Scientist: The target is Activator of Hsp90 ATPase homologue 1/2-like C-terminal domain-containing protein, from Actinomycetes: MDLRCEPPRLLKVSWLYGEDPGFSEVEVRLSSQDGGTLLELRHTAEVPPEMWSGYGPGAVGVGWDLAFLGLGLHLSGAPQIDENTFHRTDEGRRFITAACRAWGRAHEAAGGPPDQVAATVANTITFYAPEGEPV

The starting design is a nanobody: QVQLVESGGALVQPGGSLRLSCAASGFISGILLLRWYRQAPGKEREWVAGMSVVGGTTSYEDSVKGRFTISRDDARNTVYLQMNSLKPEDTAVYYCNVYRWNSYWGQGTQVTVSS

In silico complex, binder last:
């Protein structure tokens, strides 16, 4: 659902997960910066308790990081990544691991307890970059 | 292509116990959460318990905490809900749920707590 649109600078939409009830919105804002364009994405949502305790912000956050990697490749005319195999490449594993750790640092900076943060980072790395083929 | 089949629902007296099972087939890679929901007659479906697939971290709705336990057996591709100290207000159809950005649901199994 498109809640607000002010082209070319602002788009705000509902971003609901399947049949689960709750609040989820994505706001995308574009602005000029240093001769280029700054894209800001804010995703605000009610998070299931087991999602937060198990994965922290990284479950959703790494998904957005991968989407932005894809956007960057598209805009530069580069070949797209294969979502099913990227995590098995050295480049993919490095990207995913760095993204997971960055979300852990953001979680800790926002007050997340260090032991909880560390566990959620490990879980998101396992989720996005599993060893071997998922069955 | 995920198929979920719940079983174990029954009529039980207050204070009794039941174990619900949810057998999964046709696996989808990238599953994040395993969950149980319930729906009493005339009410909305409500979350009961959940666990993260990675790390096995569990969470429970306050009214069942200490009485219900979610668990799984990876070898059998099965999720369980152990329900102890059952009360009449636990009467509902219980649904297994698998979450991977979208929810996948089973058909439900009836639990009735009555004397």
């Amino acid at each position: 659902m498109d809640l607000r649109c002010e082209p070319p600078r602002l788009l705000k939409v509902s971003w609901l997960y399947g049949e689960d009830p709750g609040f989820s919105e994505v706001e995308v804002r574009l602005s000029s910066q240093d001769g280029g364009t700054l894209l800001e994405l804010r995703h605000t949502a009610e998070v299931p308790p087991e999602m937060w305790s198990g994965y922290g912000p990284g479950a959703v956050g790494v998904g957005w990081d991968l989407a932005f990697l894809g956007l960057g490749l598209h805009l530069s005319g580069a070949p797209q990544i294969d979502e099913n195999t990227f995590h098995r490449t050295d480049e993919g594993r490095r990207f995913i691991t760095a993204a997971c750790r960055a979300w852990g640092r953001a979680h800790e900076a926002a007050g997340g307890p260090p032991d909880q943060v560390a566990a959620t980072v490990a879980n998101t790395i396992t989720f996005y970059a599993p060893e071997g083929e998922p069955v | 292509q995920v198929q979920l089949v719940e079983s174990g629902g029954a009529l039980v007296q207050p204070g009794g116990s039941l174990r619900l099972s949810c057998a999964a087939s046709g696996f989808i890679s990238g599953i994040l959460l395993l969950r149980w929901y319930r729906q009493a007659p005339g009410k909305e479906r409500e979350w009961v318990a959940g666990m993260s697939v990675v790390g096995g971290t569990t969470s429970y709705e306050d009214s069942v905490k200490g009485r219900f336990t979610i668990s799984r057996d990876d070898a059998r591709n099965t999720v369980y809900l152990q329900m102890n100290s059952l009360k009449p207000e636990d009467t509902a159809v219980y649904y297994c749920n698998v979450y991977r950005w979208n929810s996948y649901w089973g058909q439900g199994t009836q639990v009735t707590v009555s004397s």

How does it sit on the target?

Colleague: Every structure and binding effect described here is a computed prediction, not a measurement. Residues are numbered sequentially along each chain, without an antibody scheme.

The nanobody covers a mostly helical patch. In CDR1, L32 lies against target M51, Y55 and F127, and L33 against target P48, E50 and M51. In CDR2, V54 meets target Y55, N123, T126 and F127. The backbones of binder L32, V53 and V54 hydrogen-bond to target Y55. In CDR3, Y99 rests on target Y17 and M51, and W101 on target A59 and V60. Binder R35 forms a salt bridge with target D20.

Scientist: What does L to I at position 33 of the binder do?

Colleague: It brings a large predicted loss. Leucine fits against target P48, E50 and M51, whereas the isoleucine variant has no reliable placement. Isoleucine is just as large but branches nearer the backbone, so shape may matter here.

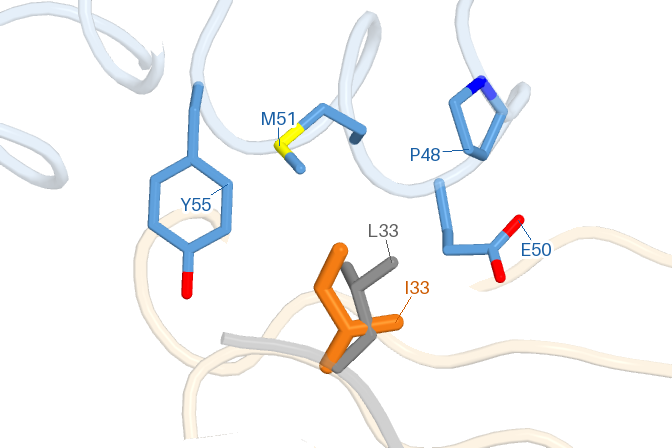
L to I at position 33 is overlaid on the earlier pose, with the old side chain gray, the new one orange, and target P48, E50, M51 and Y55 blue. Only one of the repeated predictions is pictured each time, with dashes for its possible hydrogen bonds; the discussion ignores those that don't recur across predictions.

Scientist: And W to M at position 101, in CDR3?

Colleague: That variant ranks far worse than the start, and its position on the target is uncertain. A flexible methionine probably cannot replace the broad ring covering target A59 and V60.

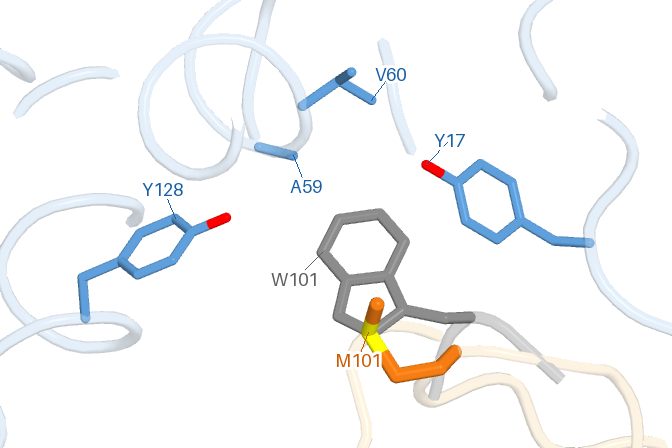
W to M at position 101 is shown with target Y17, A59, V60 and Y128.

Scientist: What about S to Q at position 59, in CDR2?

Colleague: Predicted binding is improved, making this the current lead. Serine only grazes target P49, E50 and S53. Glutamine settles against them and hydrogen-bonds to target S53. Its longer reach seems to outweigh losses elsewhere: binder F27 leaves target V135, and binder W105 loses its hydrogen bond to target E19.

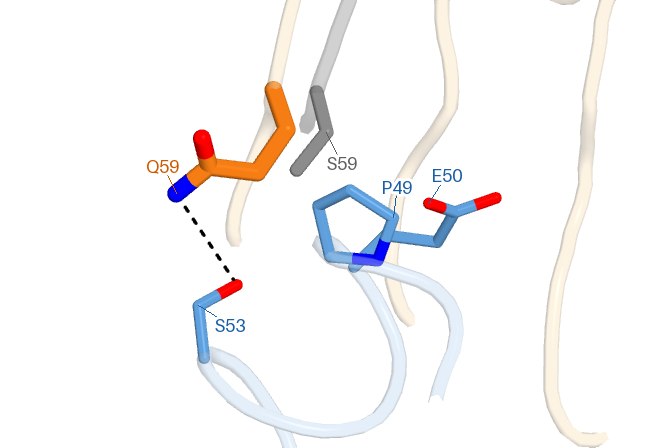
S to Q at position 59 is shown with target P49, E50 and S53.

Scientist: On that lead, how does G to I at position 30, in CDR1, fare?

Colleague: It is expected to be a much weaker binder. Glycine brushes target F127, and with isoleucine no dependable pose emerges. The contacts do not explain why.

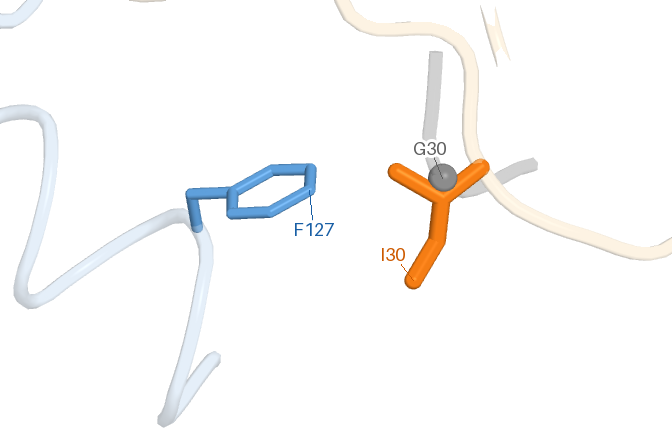
G to I at position 30 is overlaid on the earlier pose beside target F127.

Scientist: Suppose we combine S to R at position 52, V to F at position 53 and W to I at position 101.

Colleague: Predicted binding is sharply reduced, with no clear docking. In the lead, binder S52 and the backbone of V53 engage target Y55, while binder W101 covers target A59 and V60. Bulkier residues might crowd CDR2, and isoleucine removes an aromatic surface, but these effects cannot be separated.

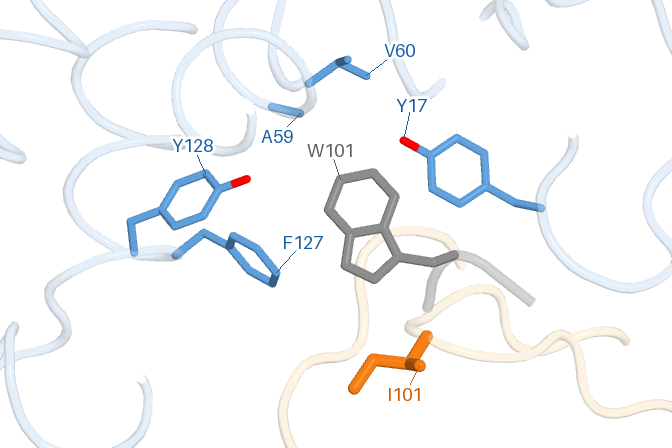
W to I at position 101 is overlaid on the earlier pose near target Y17, A59, V60 and F127.

Scientist: What about L to V at position 33?

Colleague: It ranks far worse and cannot be placed reliably. Valine may fall short of target P48, E50 and M51. Like isoleucine, it also branches next to the backbone, which suggests that hydrophobicity alone is not enough here.

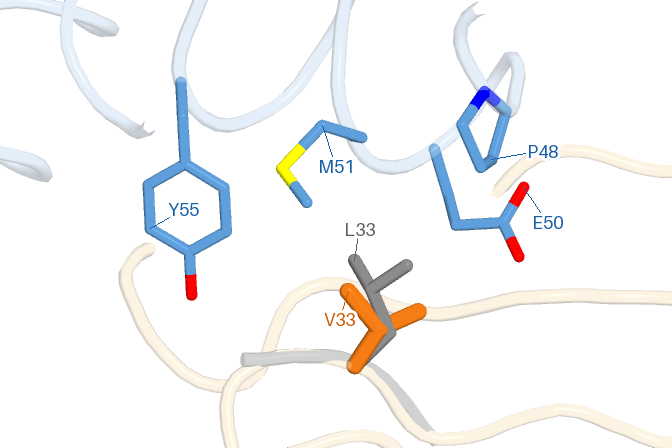
L to V at position 33 is overlaid on the earlier pose with target P48, E50, M51 and Y55.

Scientist: And G to V at position 30, with L to V at both positions 32 and 33?

Colleague: That is a large predicted loss, and the pose is unresolved. Shortening binder L32 could loosen its fit against target Y55 and F127, although the swap at 33 is already very costly alone.

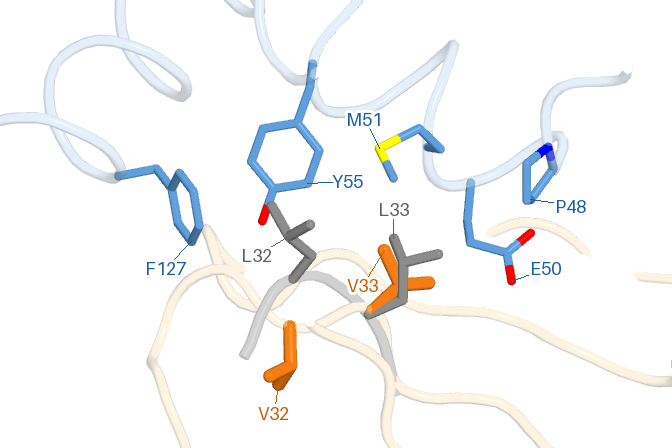
L to V at positions 32 and 33 is overlaid on the earlier pose with target P48, E50, M51, Y55 and F127.

Scientist: How about I to T at position 28, S to P at position 52 and V to L at position 54?

Colleague: Together they are predicted to boost binding, and all three enter the current lead. Position 28, in CDR1, has no lasting target contact either way. Binder P52 keeps serine's contact with target Y55 and adds target E50 and G54. Binder L54 keeps valine's partners.

Elsewhere, binder G55 and T57 gain backbone hydrogen bonds to target N123 and S53, respectively, and binder R100 reaches target F127. In exchange, binder L33 leaves target P48, and target S53 loses its packing with binder T57 and its hydrogen bond with binder Q59. Proline may stiffen CDR2 while leucine fills more space, but no single swap can take the credit.

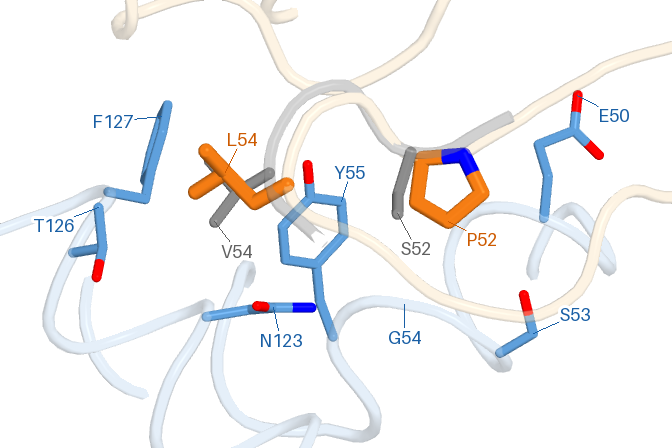
V to L at position 54 and S to P at position 52 are shown with target E50, G54, Y55, N123, T126 and F127.

Scientist: What happens with G to I at position 30 plus V to S at position 53?

Colleague: This variant is expected to be a stronger binder and becomes the current lead. Binder I30 lies against target T126, F127 and P130, offering a nonpolar surface that glycine lacks. Binder S53 retains the hydrogen bond to target Y55, which uses its backbone. The same isoleucine ranks far worse alone on an earlier lead, so its effect apparently depends on the accompanying serine, the intervening swaps, or both.

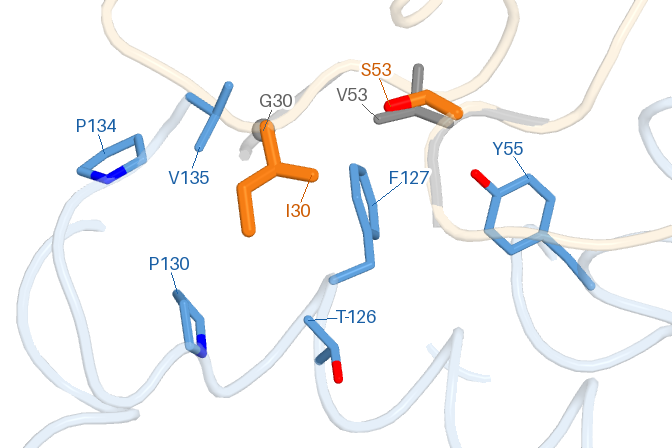
G to I at position 30 and V to S at position 53 are shown with target Y55, T126, F127 and P130.

Scientist: Consider L to E at position 32, L to N at position 33 and W to I at position 101.

Colleague: Predicted binding is greatly reduced, and no trustworthy pose remains. The lead's leucines together cover target E50, M51, Y55 and F127, a largely nonpolar surface where charged or polar groups are probably costly to bury. Binder W101 also has much to lose: in this lead it touches target Y17, A59, V60 and F127, and its backbone hydrogen-bonds to that of target G18.

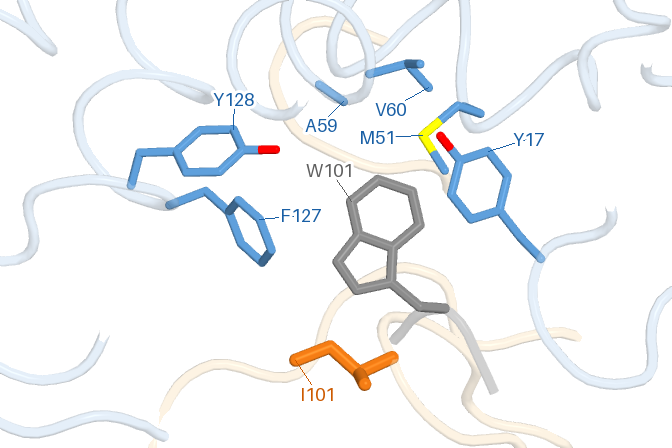
W to I at position 101 is overlaid on the earlier pose among target Y17, M51, A59, V60 and F127.

Scientist: What does P to T at position 52 do?

Colleague: It is predicted to diminish binding greatly, leaving the docking uncertain. Proline sits against target G54 and Y55, and its ring restricts the backbone. Threonine may not hold the loop in the shape this lead uses.

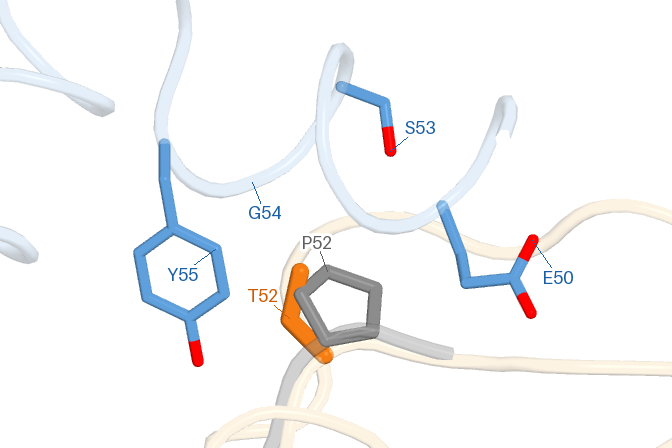
P to T at position 52 is overlaid on the earlier pose with target E50, S53, G54 and Y55.

Scientist: And T to R at position 57, further along CDR2?

Colleague: That ranks far worse, with no settled placement. Threonine's hydrogen bond to target S53 involves the backbone, so the contact alone does not explain the result. A long, charged arginine may be hard to accommodate.

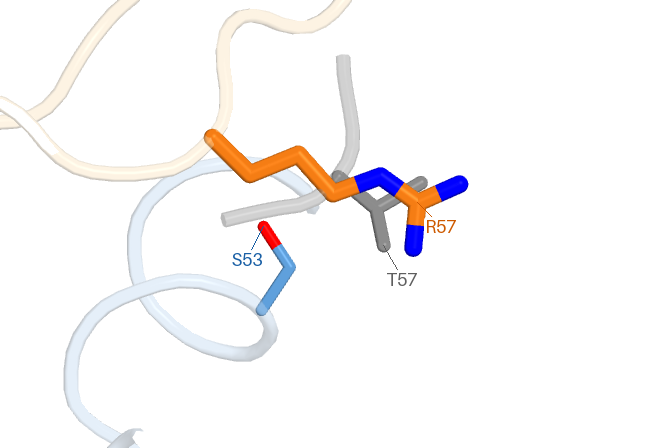
T to R at position 57 is shown beside target S53.

Scientist: How does R to N at position 100, in CDR3, compare?

Colleague: It ranks worse than the current lead. Arginine leans on target F127, while asparagine, probably too short, finds no consistent partner. Binder W101 gains contact with target M51, apparently without making up the difference.

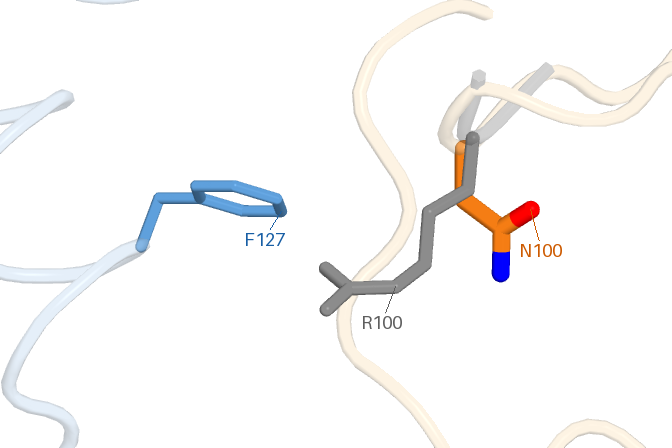
R to N at position 100 is shown beside target F127.

Scientist: What about L to N at position 54, Q to N at position 59 and W to H at position 101?

Colleague: The combination gives a large predicted loss and an unreliable pose. Position 54 turns polar where leucine meets target Y55 and F127, position 59 shortens beside target P49 and E50, and position 101 offers a smaller ring to target A59 and V60. Any of these could contribute.

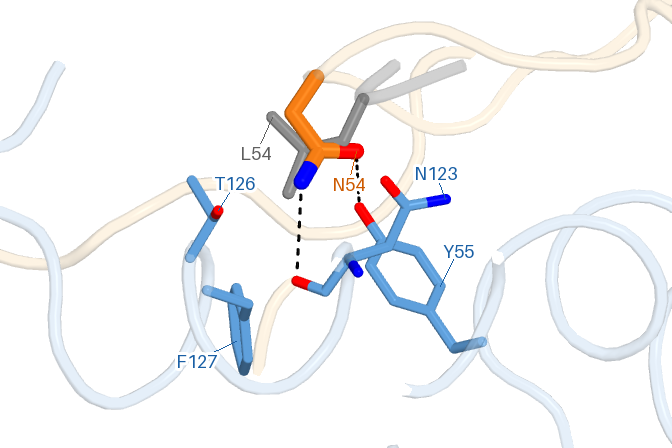
L to N at position 54 is shown with target Y55, N123, T126 and F127.

Scientist: And P to V at position 52 with Y to I at position 99?

Colleague: That variant is expected to be a far weaker binder, with no clear seat on the target. It gives up both the proline against target G54 and Y55 and the tyrosine against target M51. Lost loop rigidity or lost aromatic packing could be responsible.

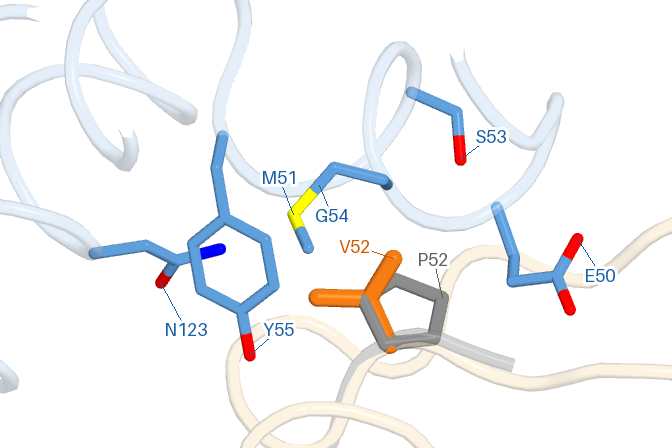
P to V at position 52 is overlaid on the earlier pose near target E50, M51, G54 and Y55.

Scientist: Suppose L to V at position 54 accompanies R to N at position 100.

Colleague: Predicted binding is much reduced. Binder V54 still meets target N123, T126 and F127 but loses both packing and its backbone hydrogen bond with target Y55. Binder N100 loses target F127. The backbone hydrogen bonds of binder G55 and T57 also go, as does binder I30's contact with target T126. Meanwhile, binder Q59 regains target S53 and binder W101 reaches target M51. Since the swap at 100 costs less alone, leucine seems to help seat CDR2 in this lead.

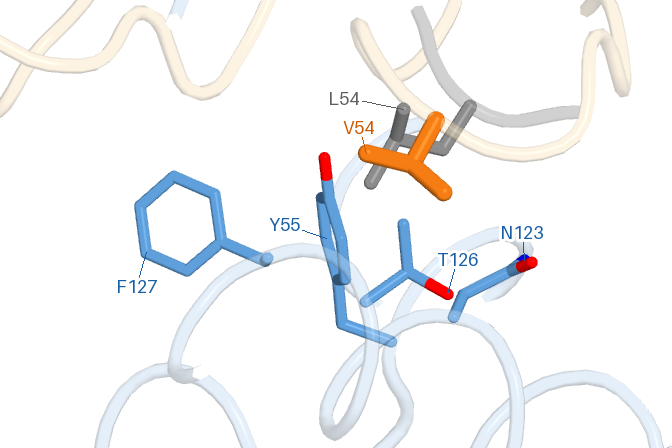
L to V at position 54 is shown with target Y55, N123, T126 and F127.

Scientist: What of S to L at position 53 and Q to Y at position 59?

Colleague: They are predicted to diminish binding substantially, and the pose becomes doubtful. In the lead, the backbone of binder S53 bonds to target Y55, and binder Q59 rests on target P49 and E50. Added bulk at either position might disturb that fit.

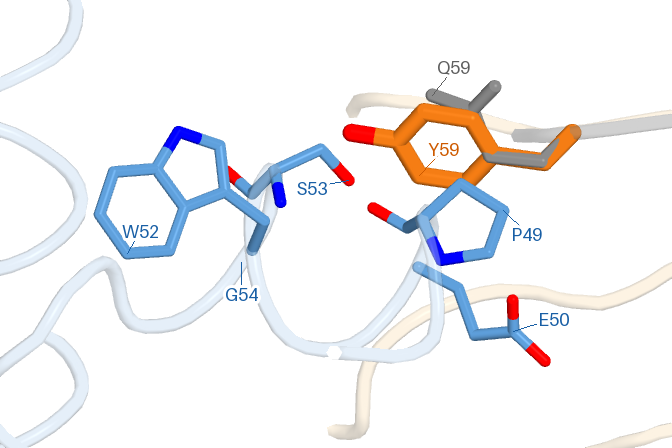
Q to Y at position 59 is overlaid on the earlier pose with target P49, E50, W52, S53 and G54.

Scientist: And Y to I at position 99 by itself?

Colleague: It ranks far worse and lacks a dependable pose, even with binder P52 intact. Tyrosine lies against target M51. Aromatic rings often pair well with methionine, and isoleucine probably cannot reproduce that fit.

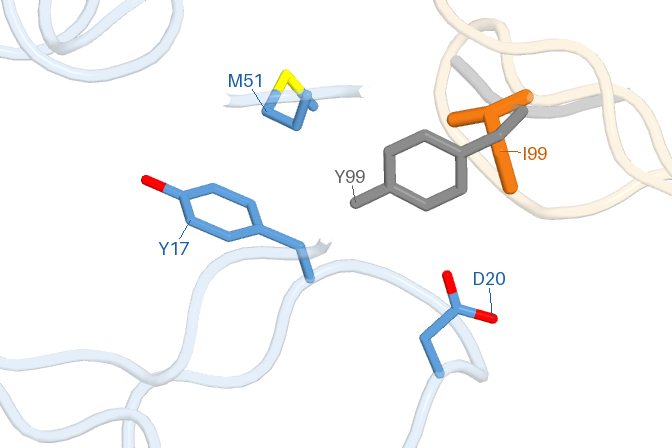
Y to I at position 99 is overlaid on the earlier pose with target Y17, D20 and M51.

Scientist: Which design ranks best overall?

Colleague: The lead carrying T28, I30, P52, S53, L54 and Q59. It ranks far better than the start, and its interface is predicted with confidence: QVQLVESGGALVQPGGSLRLSCAASGFTSIILLLRWYRQAPGKEREWVAGMPSLGGTTQYEDSVKGRFTISRDDARNTVYLQMNSLKPEDTAVYYCNVYRWNSYWGQGTQVTVSS

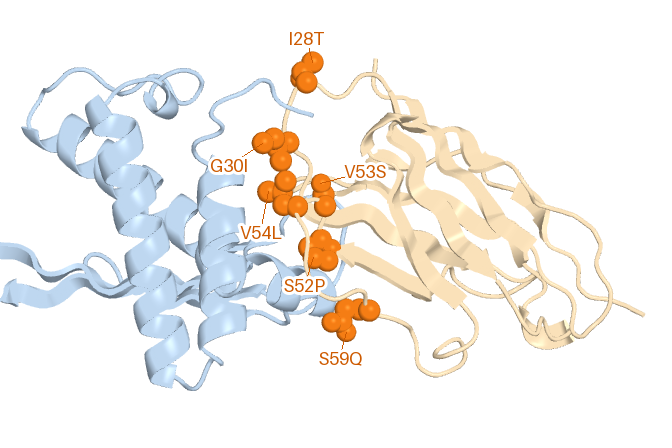
The final complex shows the target in pale blue and the binder in pale orange, with side chains that differ from the start as orange spheres.

Scientist: So what does this target want from a binder?

Colleague: The predictions favor closely fitted nonpolar side chains around target M51, Y55 and F127. On the binder, that means leucines at 32, 33 and 54, tyrosine at 99, and tryptophan at 101 extending over target A59 and V60. Isoleucine at 30 fits too, though it is favored only alongside the later CDR2 sequence.

They also favor proline at binder position 52, within a CDR2 that makes backbone hydrogen bonds to target S53, Y55 and N123. Long polar side chains complete the interface: binder Q59 reaches target P49 and E50, binder R100 lies on target F127, and binder R35, never varied, pairs with target D20.

The predictions argue against isoleucine or valine at binder position 33, removing the rings at 52, 99 or 101, shortening 54 or 100, and arginine at 57. Combinations that make the contact leucines polar or enlarge 53 also rank poorly. Even a swap that stays hydrophobic can bring a large predicted loss, so judge each by its shape and its neighbors.